Designing a helical minibinder for a bacterial cyclodeaminase/cyclohydrolase domain

A surface that mixes charged, polar and greasy side chains poses a problem of balance. A binder can gain by covering nonpolar atoms, but each polar group it buries gives up water and needs a new partner. The largely helical site on this bacterial cyclodeaminase/cyclohydrolase domain-containing protein is such a surface.

The target sequence is: MALAAAQAEMVVAWTKPEQPETIEHLQHVRNQALDLAVRDANAYRRWSELQKERPAGDPELQSATENILQIPATLATLSLELLRECVRLAPKTNPRLGSDLGIAGQLAAAGVPAAGWNTKANLHLVQPEDREGMQQVMSQQESEAQSLLTQLNDFLSA

The starting binder, a three-helix protein of 94 residues, is: HRKLSGPEAAERLEAQERRYAQENAGLVADKKAQLNALLGEAREVEVEDENIFAIQTLLSILDNDPGITEGEINLRFKLVKRQVEAAIEAKRLA

Backbone model:
């Protein structure tokens, strides 16, 4: 996800007219993605420690459990945000950089199933009544990512 | 599926974003109000940084992603709310 944002930022930086707001947004997305990677590792470590020490139902353990679920959901949502930005950028970017924008779109789209693997690994921690709804949103996000990537590829090959 | 030209792809995305922004405006306003209230409560009891981050990140997404769907908004809000409310409860019991 951070690499996808950096790739898209490069494409915009070499495109005229200048798009300073777009660059700022892409820098923000890159920084969020880097921060989330560190937070994911810390969240799992904290959850593991609390699981050994606390009884079921403990509110601190519950918060830590929700935190490990919330991080991959954030990555999926941000990946779609970035992919939507790539589609918006396609008609506004230097045609010579079409392959570079295509790479950024591919990397952004991959963030959705990657986040899905992490969510699947933790489905047993999801409240039973919420598992189907969470899986449905994941499937919808993967379908949307594929549709957006197809739209981007169609534009760039035209 | 049909191959889209560049102008068609851009027009389709813009139309979708306009439709979602219009359809979700009330939902987004409602969730942002609840997140800001939750943020105030979370700061008052001094929850851990990860809980503040979760709220602020969702507020940023709602501000910057016109294409976010109702399903994504509702899932993300549910997760953040449960995380942070549990953290607040933990602080109040301590």

All structures and changes in binding described here come from computation, not experiment. Each design is compared with the parent, the best sequence up to that point, and all replacements are in the binder.

E50L, in helix 2, is predicted to be tolerated. Glu50 forms a salt bridge with target Arg46 and lies against Asn67, whereas leucine simply rests on Arg46. Exposed ion pairs compete with water, which may explain why this one seems dispensable. The parent is unchanged.

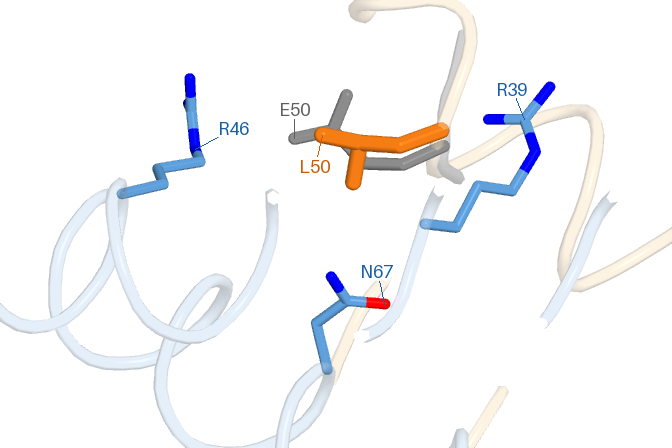
E50L beside target Arg39, Arg46 and Asn67, with the old side chain in gray, the new one in orange and target residues in blue. Only one of the repeated predictions is pictured each time, with dashes for its possible hydrogen bonds; the text counts only contacts that most of the models share.

K3R/D65F is predicted to be advantageous. Near the N terminus, Arg3 keeps the lysine's contact with target Asp154 and adds a salt bridge to it. In the loop after helix 2, Asp65 pairs with target Arg84 but sits close to the like charge of Glu81. Phenylalanine gives up that pairing, removes the repulsion and spreads its ring over His25, Thr77, Leu78 and Glu81. Covering this partly nonpolar patch is a plausible source of the gain, although neither replacement is tested alone. This design becomes the parent.

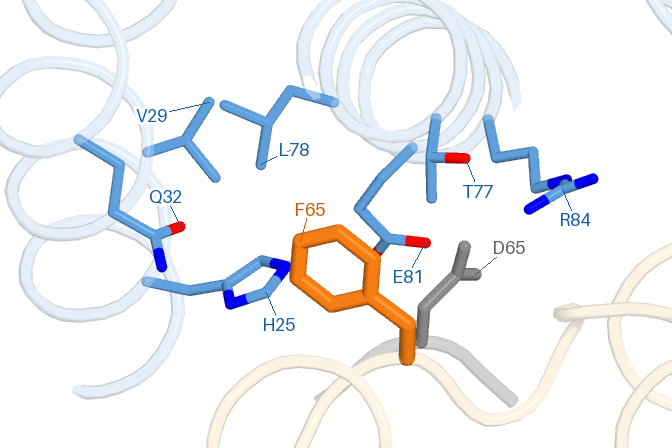
D65F among target His25, Val29, Thr77, Leu78, Glu81 and Arg84.

P7V/R82N scores level with the parent and is set aside. Pro7, in helix 1, sits against target Pro91 and Phe155, while valine only grazes Pro91. In helix 3, Asn82 keeps the arginine's contact with target Glu66 but loses its salt bridge to Asp130. The bridge from binder Arg3 to Asp154 also disappears, suggesting that neither ion pair is essential.

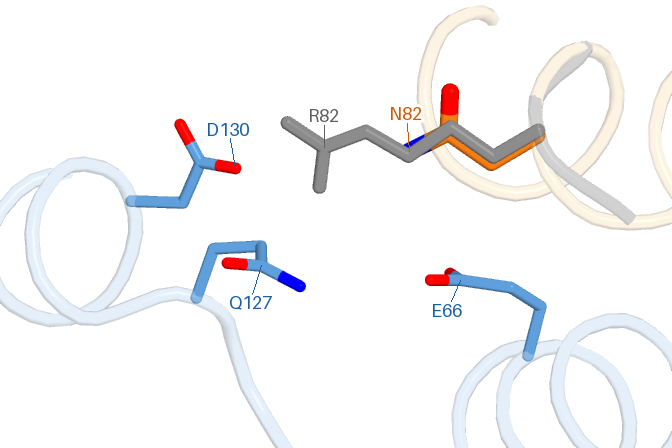
R82N near target Glu66, Gln127 and Asp130.

For F53H, in helix 2, no appreciable change is predicted. Phe53 lies across target Asp35, Leu36 and Arg39. Histidine leaves Leu36 but hydrogen-bonds to Asp35 and Arg39, so polar bonding may compensate for the lost nonpolar contact. The parent keeps phenylalanine.

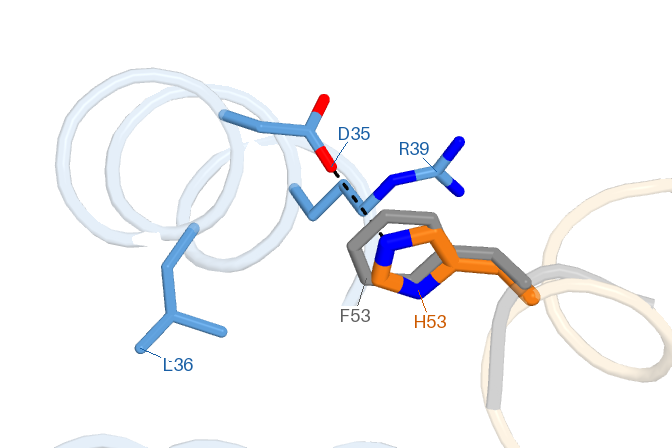
F53H with target Asp35, Leu36 and Arg39.

A9S is also predicted to be neutral and is not retained. Ala9, in helix 1, only brushes target Val87 and Gln151, and serine brushes just the latter. With so little contact, the added hydroxyl probably has little to gain or disturb.

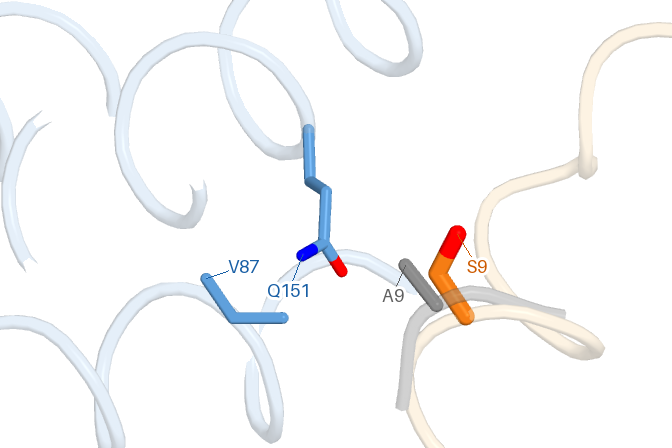
A9S near target Val87 and Gln151.

R76L, in helix 3, brings a predicted gain. Arg76 lies against target Ala73 and Thr74 and hydrogen-bonds to the threonine. Leucine forfeits that bond, keeps contact with both residues and reaches Thr77 as well. Alanine and threonine offer methyl groups, so a compact hydrocarbon probably suits this spot better than a charged group that is costly to take out of water. Nearby, binder Ile61 shifts from target Thr77 to Leu78, and Phe65 extends to Val29. Leu76 joins Arg3 and Phe65 in the new parent.

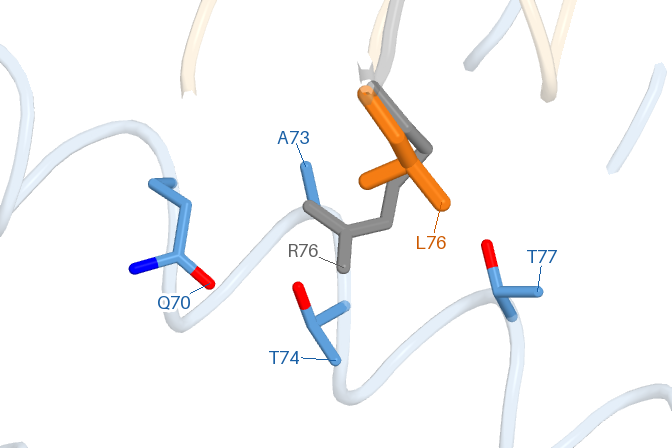
R76L against target Gln70, Ala73, Thr74 and Thr77.

P7A/R82D is predicted to be tolerated, without displacing the parent. Alanine in helix 1 loses the proline's contact with target Phe155 and scarcely reaches Pro91. Asp82, in helix 3, breaks the bridge to target Asp130 and puts a negative charge beside Glu66. That even this reversal is accepted suggests that water screens the charges here.

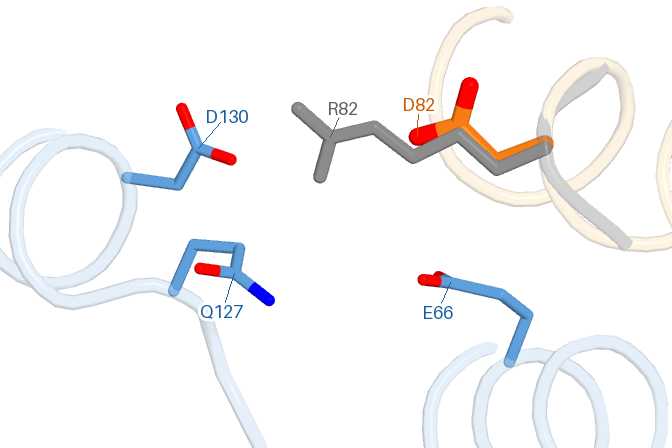
R82D facing target Glu66, Gln127 and Asp130.

R82K/Q83L, a pair of neighbors in helix 3, scores about the same as the parent and is not kept. Lysine preserves the arginine's contacts with target Glu66 and Asp130. Leu83 loses the glutamine's hydrogen bonds to target Asn67 and Gln70, but packs against Ser63 and Asn67 and retains the backbone hydrogen bond involving Ser63. An exposed amide bonds to water about as readily as to protein, which could make the exchange nearly even.

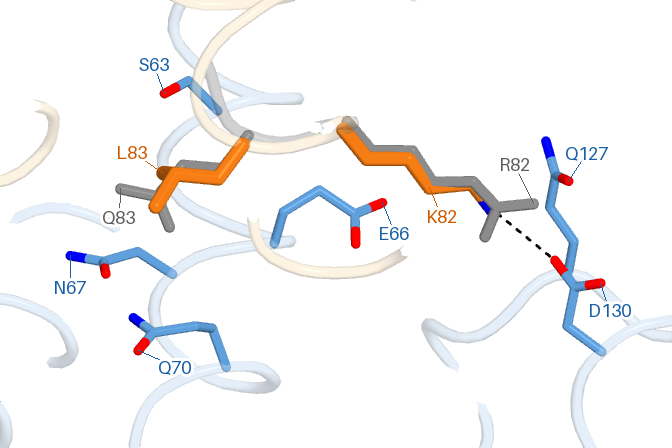
R82K/Q83L with target Ser63, Glu66, Asn67, Gln70 and Asp130.

S60P, in helix 2, yields neither a predicted gain nor a loss. The serine's hydrogen bond to target His28 gives way to contact through the proline ring. Along the helix, binder Asp49 loses its bridge to target Arg39, Thr57 gains a hydrogen bond to it, and Phe53 leaves Asp35 and Leu36. Proline often distorts helices, and the contacts do not show why it costs nothing here. Serine stays.

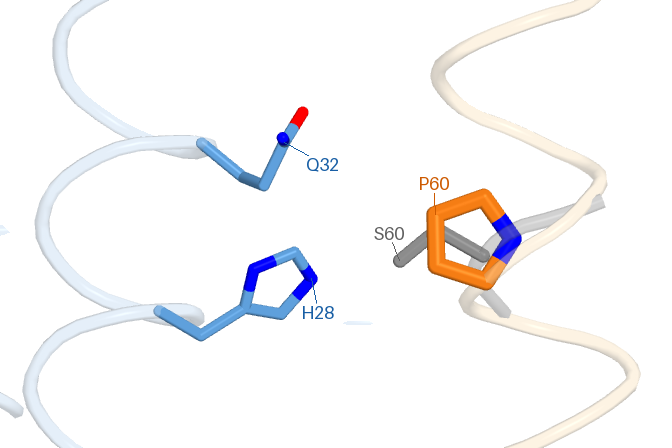
S60P beside target His28 and Gln32.

A90G, near the end of helix 3, is predicted to make little difference. The alanine touches target Pro59 and Glu60, while glycine barely reaches Pro59. This methyl group at the rim of the interface apparently contributes little, and the parent stands.

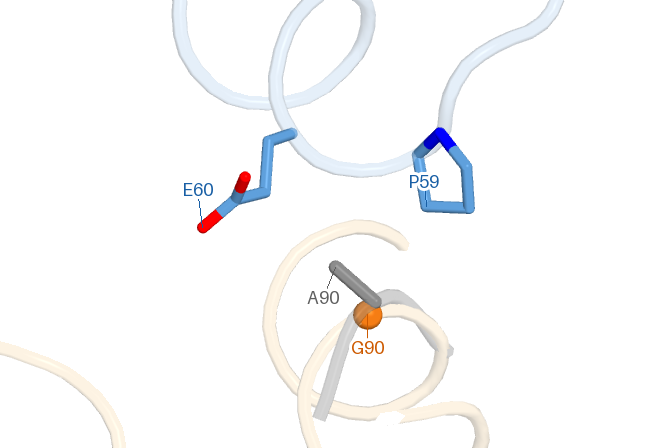
A90G near target Pro59 and Glu60.

E50K/L75M is predicted to be tolerated. In helix 2, Glu50 makes only glancing contact with target Arg39 and Asn67 in this parent, and lysine brings a like charge near Arg46. In helix 3, Leu75 rests on target Met134 and Val137, and methionine keeps both while reaching Ala73. One flexible hydrophobic chain seems able to stand in for another on this patch. Neither replacement is carried forward.

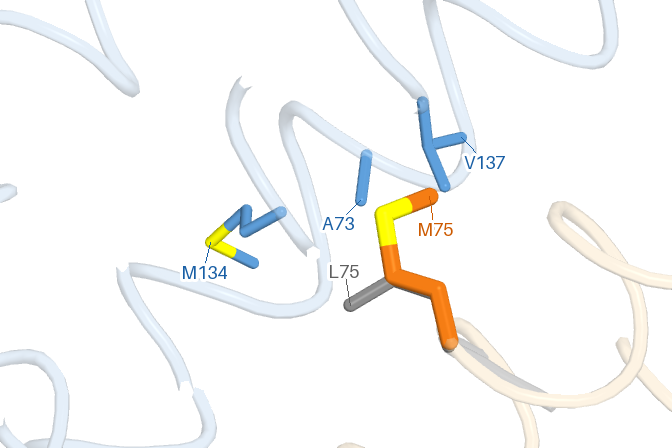
L75M against target Ala73, Met134 and Val137.

Q83M/E89A, both in helix 3, leaves predicted binding essentially unchanged. Methionine trades the glutamine's side-chain hydrogen bonds for packing along target Glu66, Asn67 and Gln70, and the backbone bond with Ser63 persists. Ala89 gives up most of the glutamate's contact with target Pro59. Neither position appears to need a polar tip, but the parent remains as it is.

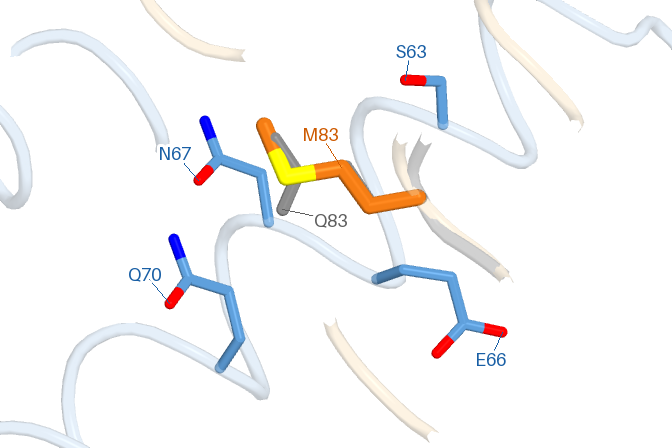
Q83M among target Ser63, Glu66, Asn67 and Gln70.

Q83L alone scores neither clearly above nor below the parent. As before, leucine in helix 3 lies against target Ser63 and Asn67 in place of the glutamine's bonds to Asn67 and Gln70. The earlier double replacement therefore does not seem to have hidden opposing effects. Gln83 is retained.

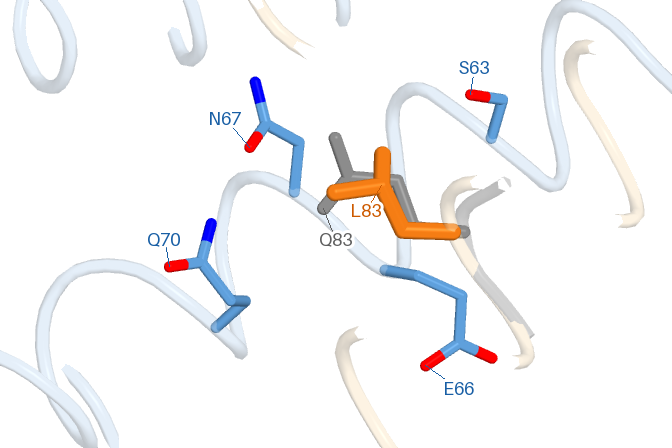
Q83L with target Ser63, Glu66, Asn67 and Gln70.

E50A/L75H is predicted to be severely damaging and is discarded. No reliable bound arrangement emerges, so the new contacts cannot be described. In the parent, Glu50 of helix 2 hardly meets the target, while Leu75 of helix 3 covers target Met134 and Val137. Since position 50 has accepted leucine and lysine, suspicion falls on His75, whose polar, rigid ring would suit those greasy partners poorly. This remains an inference, because the two replacements are made together.

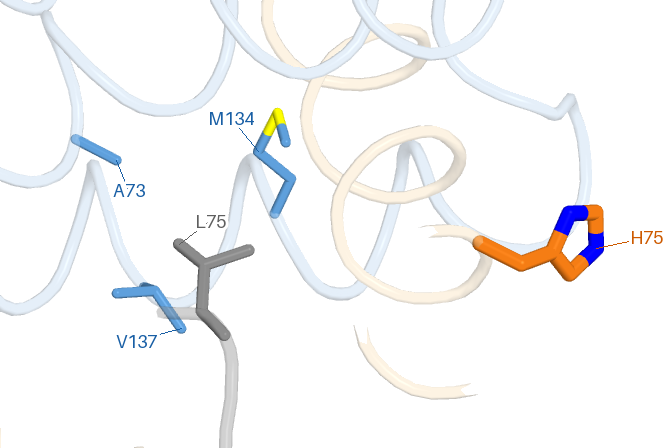
L75H, overlaid on the parent's pose, near target Ala73, Met134 and Val137.

L75I/L93F is predicted to be neutral. In helix 3, isoleucine covers target Met134 and Val137 as leucine does, consistent with a need for hydrophobic character more than an exact shape. At the C-terminal end, Leu93 only skims target Pro59, and phenylalanine finds no lasting partner. Both leucines stay.

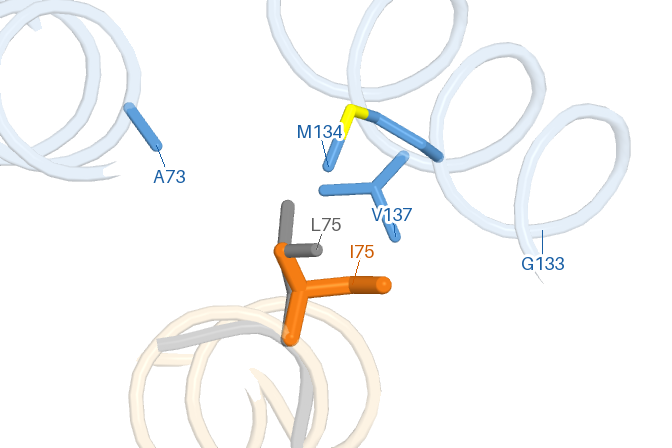
L75I beside target Ala73, Gly133, Met134 and Val137.

G6P, at the start of helix 1, scores on a par with the parent. Proline settles against target Pro91 and Phe155, which glycine hardly reaches, but binder Pro7 loses its own contact with Phe155. The packing may be redistributed more than increased, and the design is not adopted.

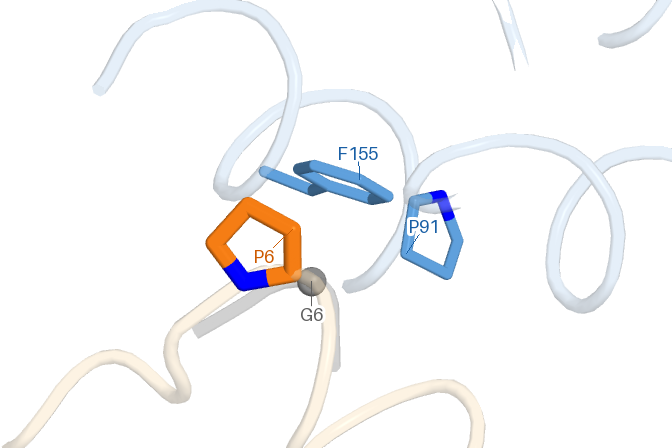
G6P next to target Pro91 and Phe155.

F53Y, in helix 2, is predicted to be tolerated. Tyrosine keeps the phenylalanine's contact with target Arg39 but loses Asp35 and Leu36. Binder Thr57 gains a hydrogen bond to Arg39 as Asp49 loses its salt bridge there. Together with histidine, this suggests that the region accepts several rings in several arrangements. The parent is unchanged.

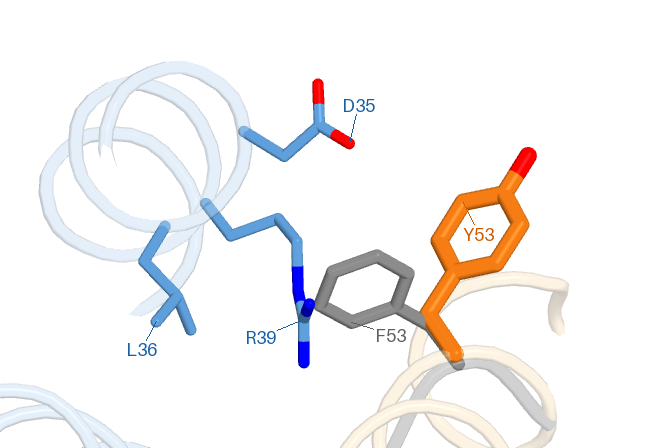
F53Y with target Asp35, Leu36 and Arg39.

The best design overall is K3R/D65F/R76L, which scores far above the starting binder and has a confidently modelled interface.

Its sequence is: HRRLSGPEAAERLEAQERRYAQENAGLVADKKAQLNALLGEAREVEVEDENIFAIQTLLSILDNFPGITEGEINLLFKLVKRQVEAAIEAKRLA

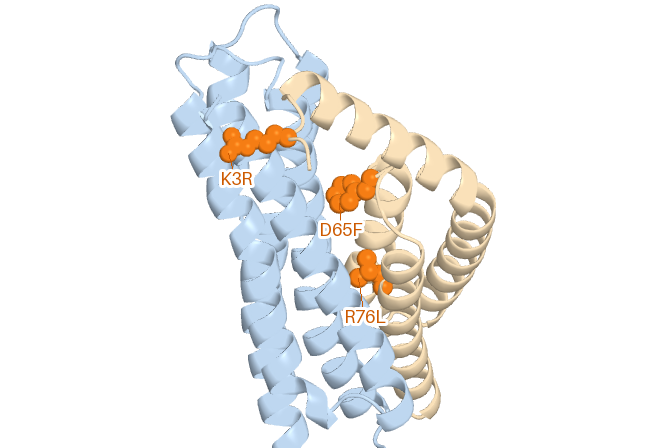
The complete final complex, with the target in pale blue, the binder in pale orange and side chains that differ from the start as orange spheres.

The predictions favor a binder that covers this target's nonpolar patches with hydrophobic side chains. The clearest case is leucine at binder position 76, over target Ala73, Thr74 and Thr77. Phenylalanine at 65, over target His25, Val29, Thr77, Leu78 and Glu81, is also favored, though its benefit is not separated from that of Arg3, which lies against target Asp154. Position 75 appears to need leucine, isoleucine or methionine against target Met134 and Val137.

The surrounding contacts are more forgiving in these models. Position 53 accepts phenylalanine, histidine or tyrosine beside target Arg39, position 83 accepts a long polar or nonpolar chain, and positions 50 and 82 accept either charge. Replacements at the outer ends of helices 1 and 3 bring no clear predicted benefit. The things to avoid are a polar ring at 75, a return to arginine at 76 and, probably, an acid at 65 beside target Glu81.